Substitutions in a minibinder designed against a CARD domain-containing protein

The target is a CARD domain-containing protein from Siluroidei.

Target sequence: MDGEAHQDSEVKRGVQFLKKNRNELIDRIVAVKPIADELFLIIGSHKYEKILQAPTEYDQKRLLYDITEKGGTKSQYAFYKALIKHEKYLVEDLEEKLSK

Starting binder sequence: SREVERMLLEIGDAAANSRRLRRRLAEGARAAIENNDGAVRETAEVILQLVLAGSARERRRARRRILRRVAGLSAQNRRNVILILLSLVRIIHQ

This is the structural model for those sequences.
């Protein structure tokens, strides 16, 4: 019970973080391919290719967001974990602003 | 395809030796099945059989089937199966 509640709370914080910081993340994320690689199992090859073949980096990041939002909470949390792994300092910077 | 065989050995061994990893690897393989189609989905189904195999003989048979399927895939489908395998190996090393 406590372990499941702790996990759900972390998932909710991750989803909330993604919603609050959408514009900044789309602007500042640089590690699109490593993040998409982390999500491959959840999004599948078709959506993975769609992201990487988008014509601009902004379109890639918008698709990454749209695909993970449509994939639901599991996909959004996986995206958040991928950000922690591949964009650690960006996440820390934005979380510090929110923790005020 | 030595790299594919190495990943299949690692995945099979991890699933056989840890109930936690077996559960997580099965979850990953099921996600791959759900989120792919065609030959990639079919190969992911055999990868799930490898993860869930109850004996060394079953693991060897599943690995052999996967290797045969990968050898017959288009270049694009082979790359996508390799991405599935790499994703499963990441689960082992988390």
């Amino acid at each position: 019970m406590d372990g499941e509640a702790h996990q759900d709370s972390e998932v909710k914080r991750g989803v909330q973080f993604l919603k609050k910081n959408r514009n900044e993340l789309i602007d500042r994320i640089v590690a699109v391919k490593p993040i998409a690689d982390e999500l491959f199992l959840i999004i599948g090859s078709h959506k993975y290719e769609k992201i990487l073949q988008a014509p601009t980096e902004y379109d890639q990041k918008r698709l990454l967001y749209d695909i993970t939002e449509k994939g639901g909470t599991k996909s959004q949390y996986a995206f958040y974990k991928a950000l922690i792994k591949h964009e650690k300092y960006l996440v820390e910077d934005l979380e510090e602003k929110l923790s005020k | 395809s030595r790299e594919v065989e190495r990943m299949l050995l690692e995945i099979g061994d991890a699933a056989a030796n840890s109930r936690r990893l077996r559960r997580r690897l099965a979850e990953g393989a099921r996600a791959a099945i759900e989120n792919n189609d065609g030959a990639v989905r079919e190969t992911a189904e055999v990868i799930l059989q490898l993860v869930l195999a109850g004996s060394a003989r079953e693991r060897r048979r599943a690995r052999r089937r996967i290797l045969r399927r990968v050898a017959g895939l288009s270049a694009q489908n082979r790359r996508n199966v390799i991405l599935i395998l790499l994703s499963l190996v990441r689960i082992i090393h988390q």

All structures and effects described here are computational predictions, and none has been confirmed by experiment.

Round 1 changes N to Y at binder position 36, a loop residue that hydrogen bonds to target S45, including its backbone. The substitution is predicted to be very harmful. No reliable binding pose emerges, possibly because a bulky ring cannot reproduce the close polar fit of asparagine.

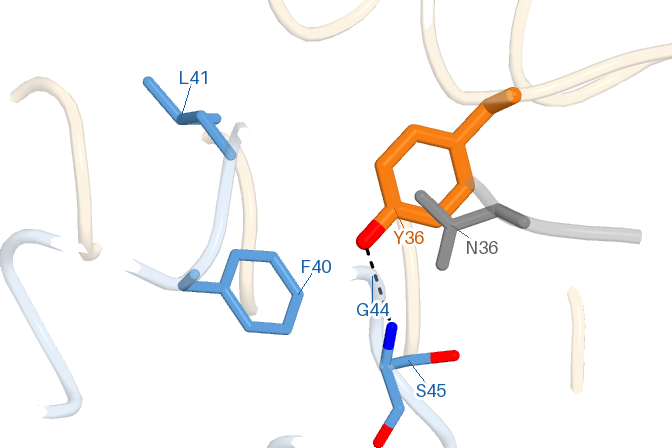
N to Y at position 36 near target F40, L41, G44 and S45, with the old side chain gray, the new one orange and target residues blue. Only one of the repeated predictions is pictured each time, with dashes for its possible hydrogen bonds; only those that persist from model to model count as bonds in the text.

Round 2 returns to the starting design and substitutes R to I at position 90, in helix 5, where the arginine only grazes target D37 and E38. A large reduction in affinity is expected. The complex cannot be modelled with confidence; a hydrophobic group may be a poor neighbor for these acidic residues.

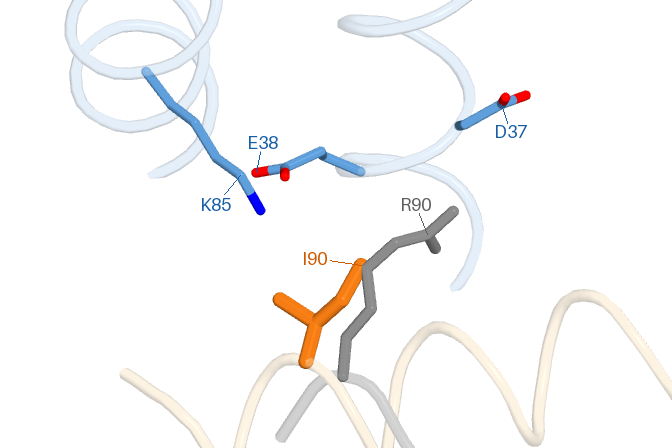
R to I at position 90, with target D37, E38 and K85.

In helix 2, binder A31 rests against target L41. Round 3 changes A to M at position 31, which is predicted to be helpful and becomes the current lead. Methionine reaches target I42 as well as L41, although binder I84 loses its contact with L41. The longer, flexible side chain probably covers this hydrophobic patch more fully.

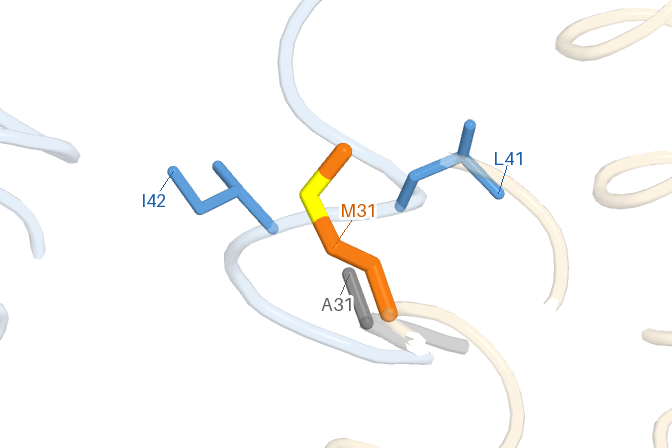
A to M at position 31, with target L41 and I42.

Round 4 makes the substitution N to D at position 35, where the helix 2 asparagine hydrogen bonds to the backbone of target L41 and I42. This is expected to reduce affinity sharply. No dependable pose is found. Aspartate lacks the amide's hydrogen bond donor and would likely be repelled by backbone carbonyls.

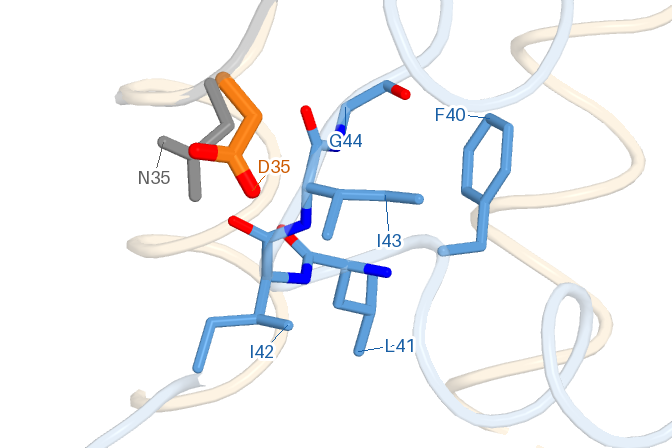
N to D at position 35, overlaid on the earlier pose, with target F40 through G44.

Binder N80, in helix 5, lies against target F40 and S45. Round 5 tests N to D at position 80, and the change is predicted to be harmful. Aspartate keeps the F40 contact and hydrogen bonds to S45, while binder R79 gains a salt bridge to target E49 and binder I84 regains target L41. However, binder N36 loses a hydrogen bond to S45, and an acid near E49 may be unfavorable.

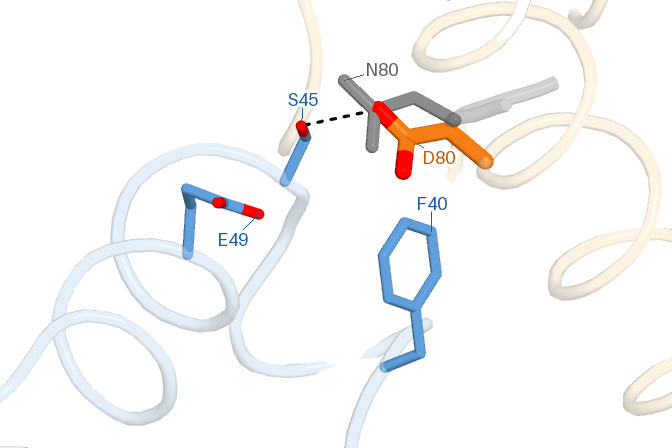
N to D at position 80, with target F40, S45 and E49.

Round 6 combines N to V at position 80 with L to W at position 83, where leucine contacts target F40 and Y48. Together they are predicted to be very harmful. Tryptophan extends to target E49, but valine touches only S45. Binder N36 loses its bonds to S45 and binder I84 leaves F40, suggesting a disturbed fit that cannot be assigned to either substitution alone.

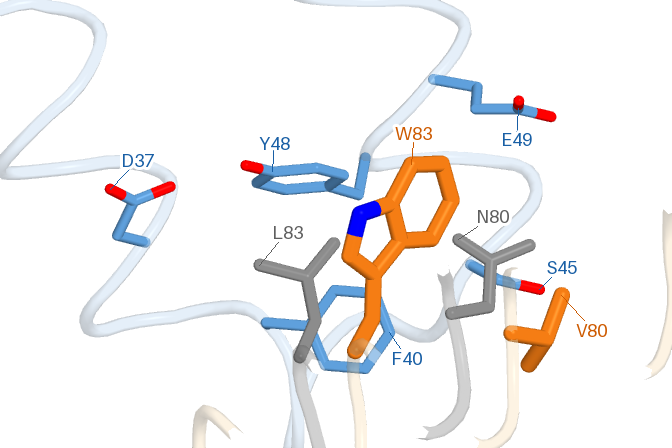
N to V at position 80 and L to W at position 83, with target F40, S45, Y48 and E49.

Round 7 introduces A to F at position 32, a helix 2 site in marginal contact with target L41. Expected affinity falls steeply. The variant has no trustworthy pose, perhaps because there is too little room for a ring.

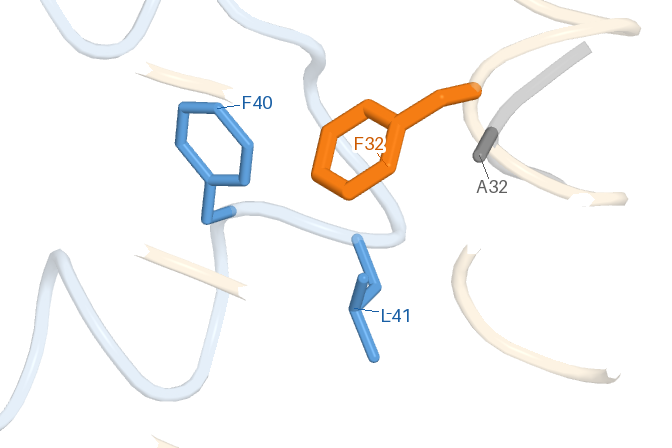
A to F at position 32, with target F40 and L41.

Round 8 pairs I to T at position 84 with R to W at position 90. In the current lead, I84 sits against target F40 and R90 hydrogen bonds to the backbone of target D37. The pair is expected to reduce affinity. Threonine only brushes F40 and L41, and tryptophan leans on D37 without the hydrogen bond. Either loss could be responsible.

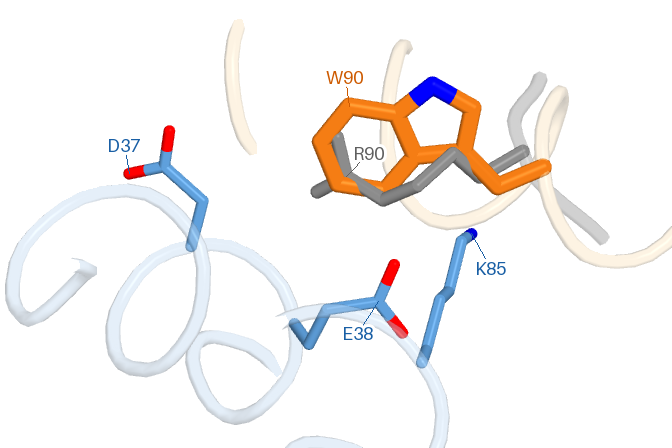
R to W at position 90, with target D37, E38 and K85.

Round 9 changes E to A at position 27, which has no stable target contact, and L to Y at position 83, which touches target F40 and Y48. The combination is predicted to be harmful. Tyrosine keeps the same partners and alanine gains none, so the contacts do not explain the result.

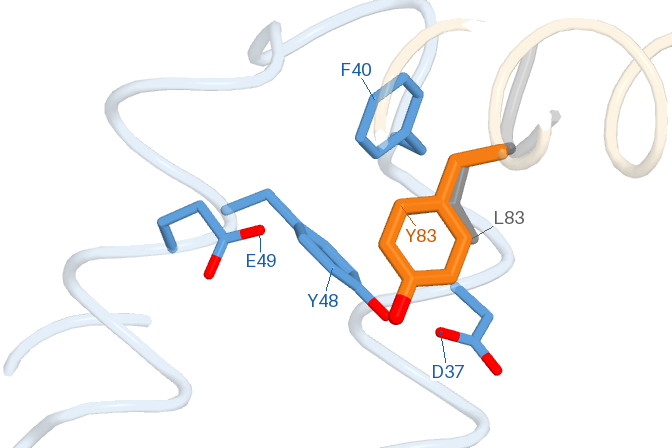
L to Y at position 83, with target D37, F40, Y48 and E49.

Binder S87, in helix 5, contacts target L41. In round 10, S to F at position 87 is expected to reduce affinity greatly. No credible pose results. The ring may be too large for the space beside L41, and it offers no polar group to nearby target D37 and E38.

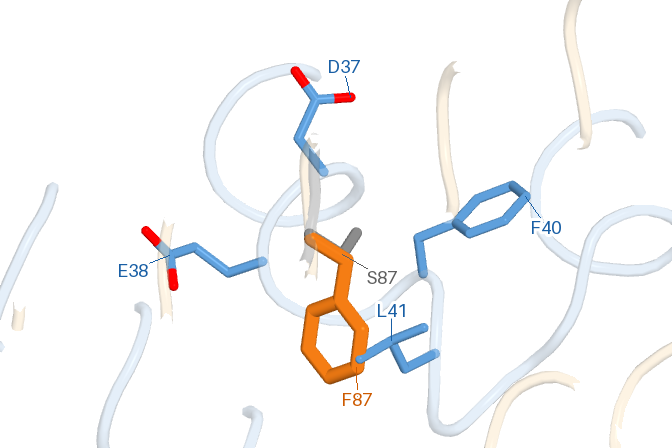
S to F at position 87, overlaid on the earlier pose, with target D37, E38, F40 and L41.

Round 11 tests N to Y at position 80, replacing the asparagine that touches target F40 and S45. The substitution is expected to enhance affinity and joins M31 in the current lead. Tyrosine retains those contacts, extends over target Y48 and E49, and hydrogen bonds to E49. Binder L83 and I84 gain contacts with target D37 and L41, respectively, although binder R90 approaches the like-charged target K85. Broader packing by the ring is the likely benefit.

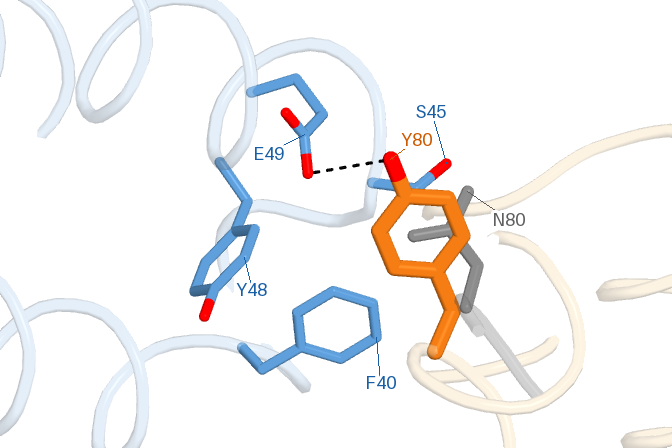
N to Y at position 80, with target F40, S45, Y48 and E49.

Round 12 combines R to H at position 79, which skims target Y48 and E49, with S to N at position 87, which contacts target L41. The pair is predicted to be helpful, and both enter the current lead. Histidine remains peripheral, while asparagine keeps L41, adds target E38 and hydrogen bonds to the backbone of target D37. These contacts offer a plausible explanation, but neither substitution is tested alone.

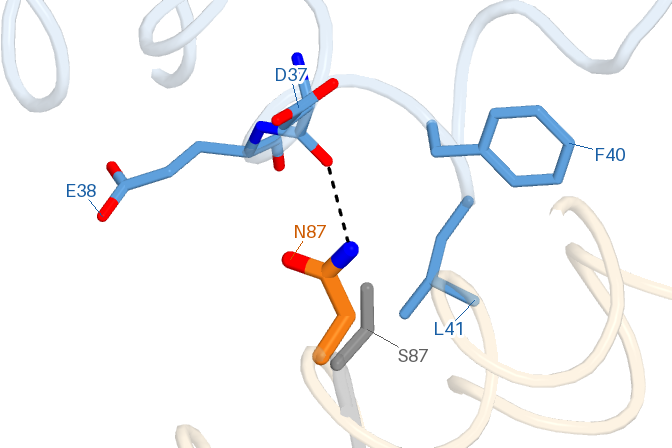
S to N at position 87, with target D37, E38, F40 and L41.

Round 13 substitutes Y to R at position 80, removing the ring that spans target F40, S45, Y48 and E49. The change is predicted to be strongly harmful. Arginine forms a salt bridge with E49 but loses Y48, and binder M31 and N35 no longer pack against target I42. Charge pairing apparently cannot replace the ring's fit.

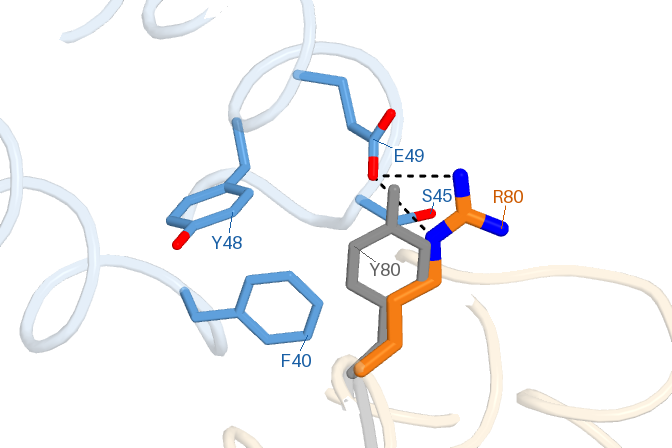
Y to R at position 80, with target F40, S45, Y48 and E49.

Round 14 replaces the same tyrosine, with its packing and its hydrogen bond to target E49, by changing Y to Q at position 80. Affinity is expected to be reduced. Glutamine preserves that bond and touches target F40 and S45, but misses Y48, and binder N35 loses packing against target I42. The hydrogen bond alone seems insufficient.

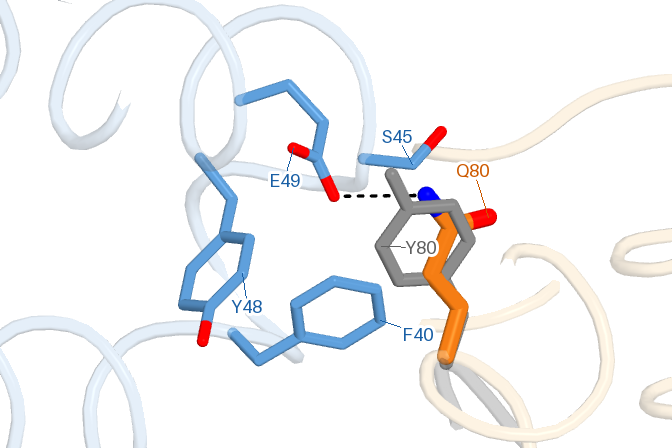
Y to Q at position 80, with target F40, S45, Y48 and E49.

In round 15, A to L at position 32 replaces the alanine lying just within reach of target L41. This is predicted to be very harmful. Leucine contacts target F40 and L41, and binder M31 reaches target K74, but binder N35, I84 and N87 lose packing against target I42, L41 and E38, respectively. As with phenylalanine, added bulk probably wedges the surfaces out of alignment.

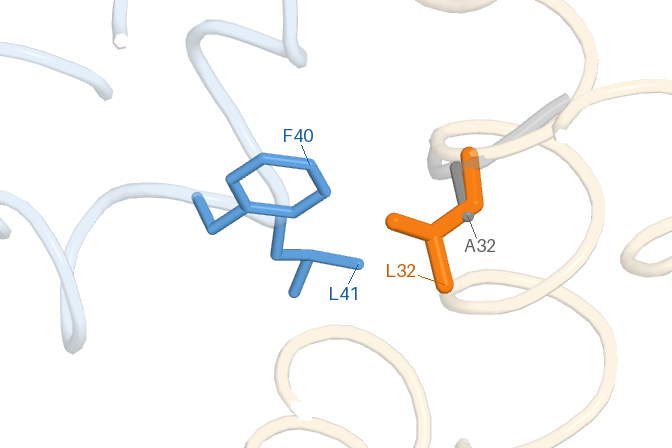
A to L at position 32, with target F40 and L41.

Round 16 joins N to D at position 36, which hydrogen bonds to target S45, with L to A at position 83, which contacts target D37, F40 and Y48. A large reduction in affinity is expected. Aspartate maintains the bonds to S45, but alanine keeps only F40, and binder Y80 loses packing against target E49. Lost packing is a likely cause, though the new charge may contribute.

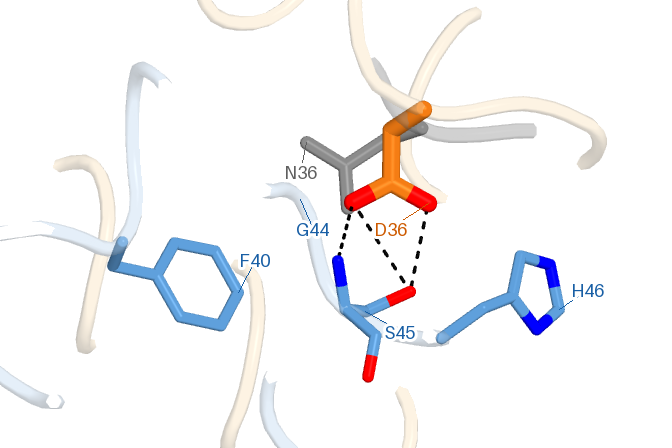
N to D at position 36, with target F40, G44, S45 and H46.

Round 17 changes N to Y at position 36, the partner of target S45, and R to N at position 90, which now forms a salt bridge with target E38 close to K85. The combination is predicted to be severely harmful. Tyrosine contacts target F40, G44 and S45 and bonds to the F40 backbone, while N90 bonds to K85. The salt bridge disappears, along with hydrogen bonds from binder positions 35, 36 and 37 to target I42, S45 and H46, respectively. Disruption around the loop would fit round 1, although both substitutions may matter.

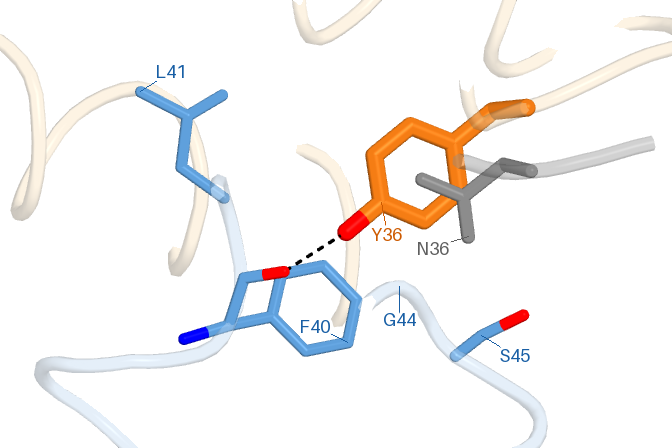
N to Y at position 36, with target F40, L41, G44 and S45.

Round 18 makes Y to F at position 80, where tyrosine packs broadly and hydrogen bonds to target E49, and H to N at position 93, which has no lasting target contact. The pair is predicted to be harmless but brings no gain, so the current lead stays. Phenylalanine still covers target F40, S45, Y48 and E49 without the hydrogen bond, N93 stays clear of the target, and binder N35 loses packing against target I42. The ring appears to matter more than its hydroxyl.

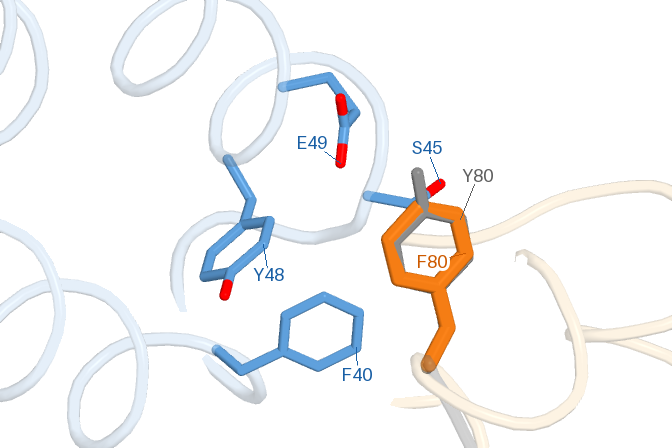
Y to F at position 80, with target F40, S45, Y48 and E49.

The best design is that of round 12, carrying M31, H79, Y80 and N87. Its interface is confidently modelled, and its predicted affinity is far higher than that of the starting design.

Final binder sequence: SREVERMLLEIGDAAANSRRLRRRLAEGARMAIENNDGAVRETAEVILQLVLAGSARERRRARRRILRRVAGLSAQNRHYVILILLNLVRIIHQ

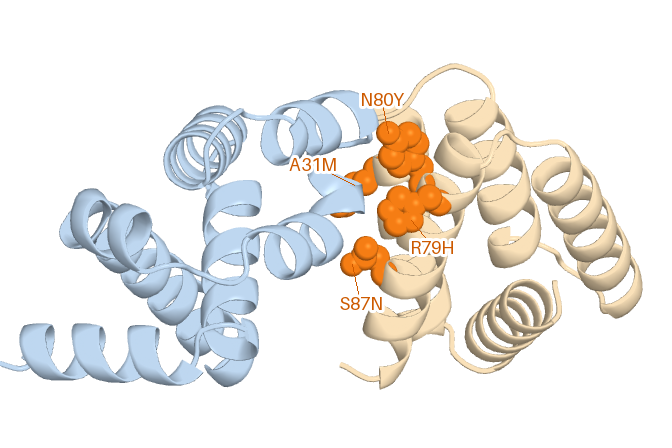
The final complex, with the target pale blue, the binder pale orange and side chains that differ from the start as orange spheres.

The predictions favor a binder that covers target F40, L41, I42 and Y48 with well-fitted nonpolar groups: methionine at position 31, an aromatic ring at 80, and the original leucine and isoleucine at 83 and 84. Around these, they favor neutral amides at binder positions 35, 36 and, less certainly, 87, bonding to the target backbone at L41 and I42, S45, and D37, respectively. Arginine at 90 suits target E38, and the final model also pairs binder E27 with target K74 and binder D37 with target H46. The predictions argue against bulk at binder position 32, rings at 36 or 87, an acid at 35, isoleucine at 90, and charged or non-aromatic replacements for the ring at 80.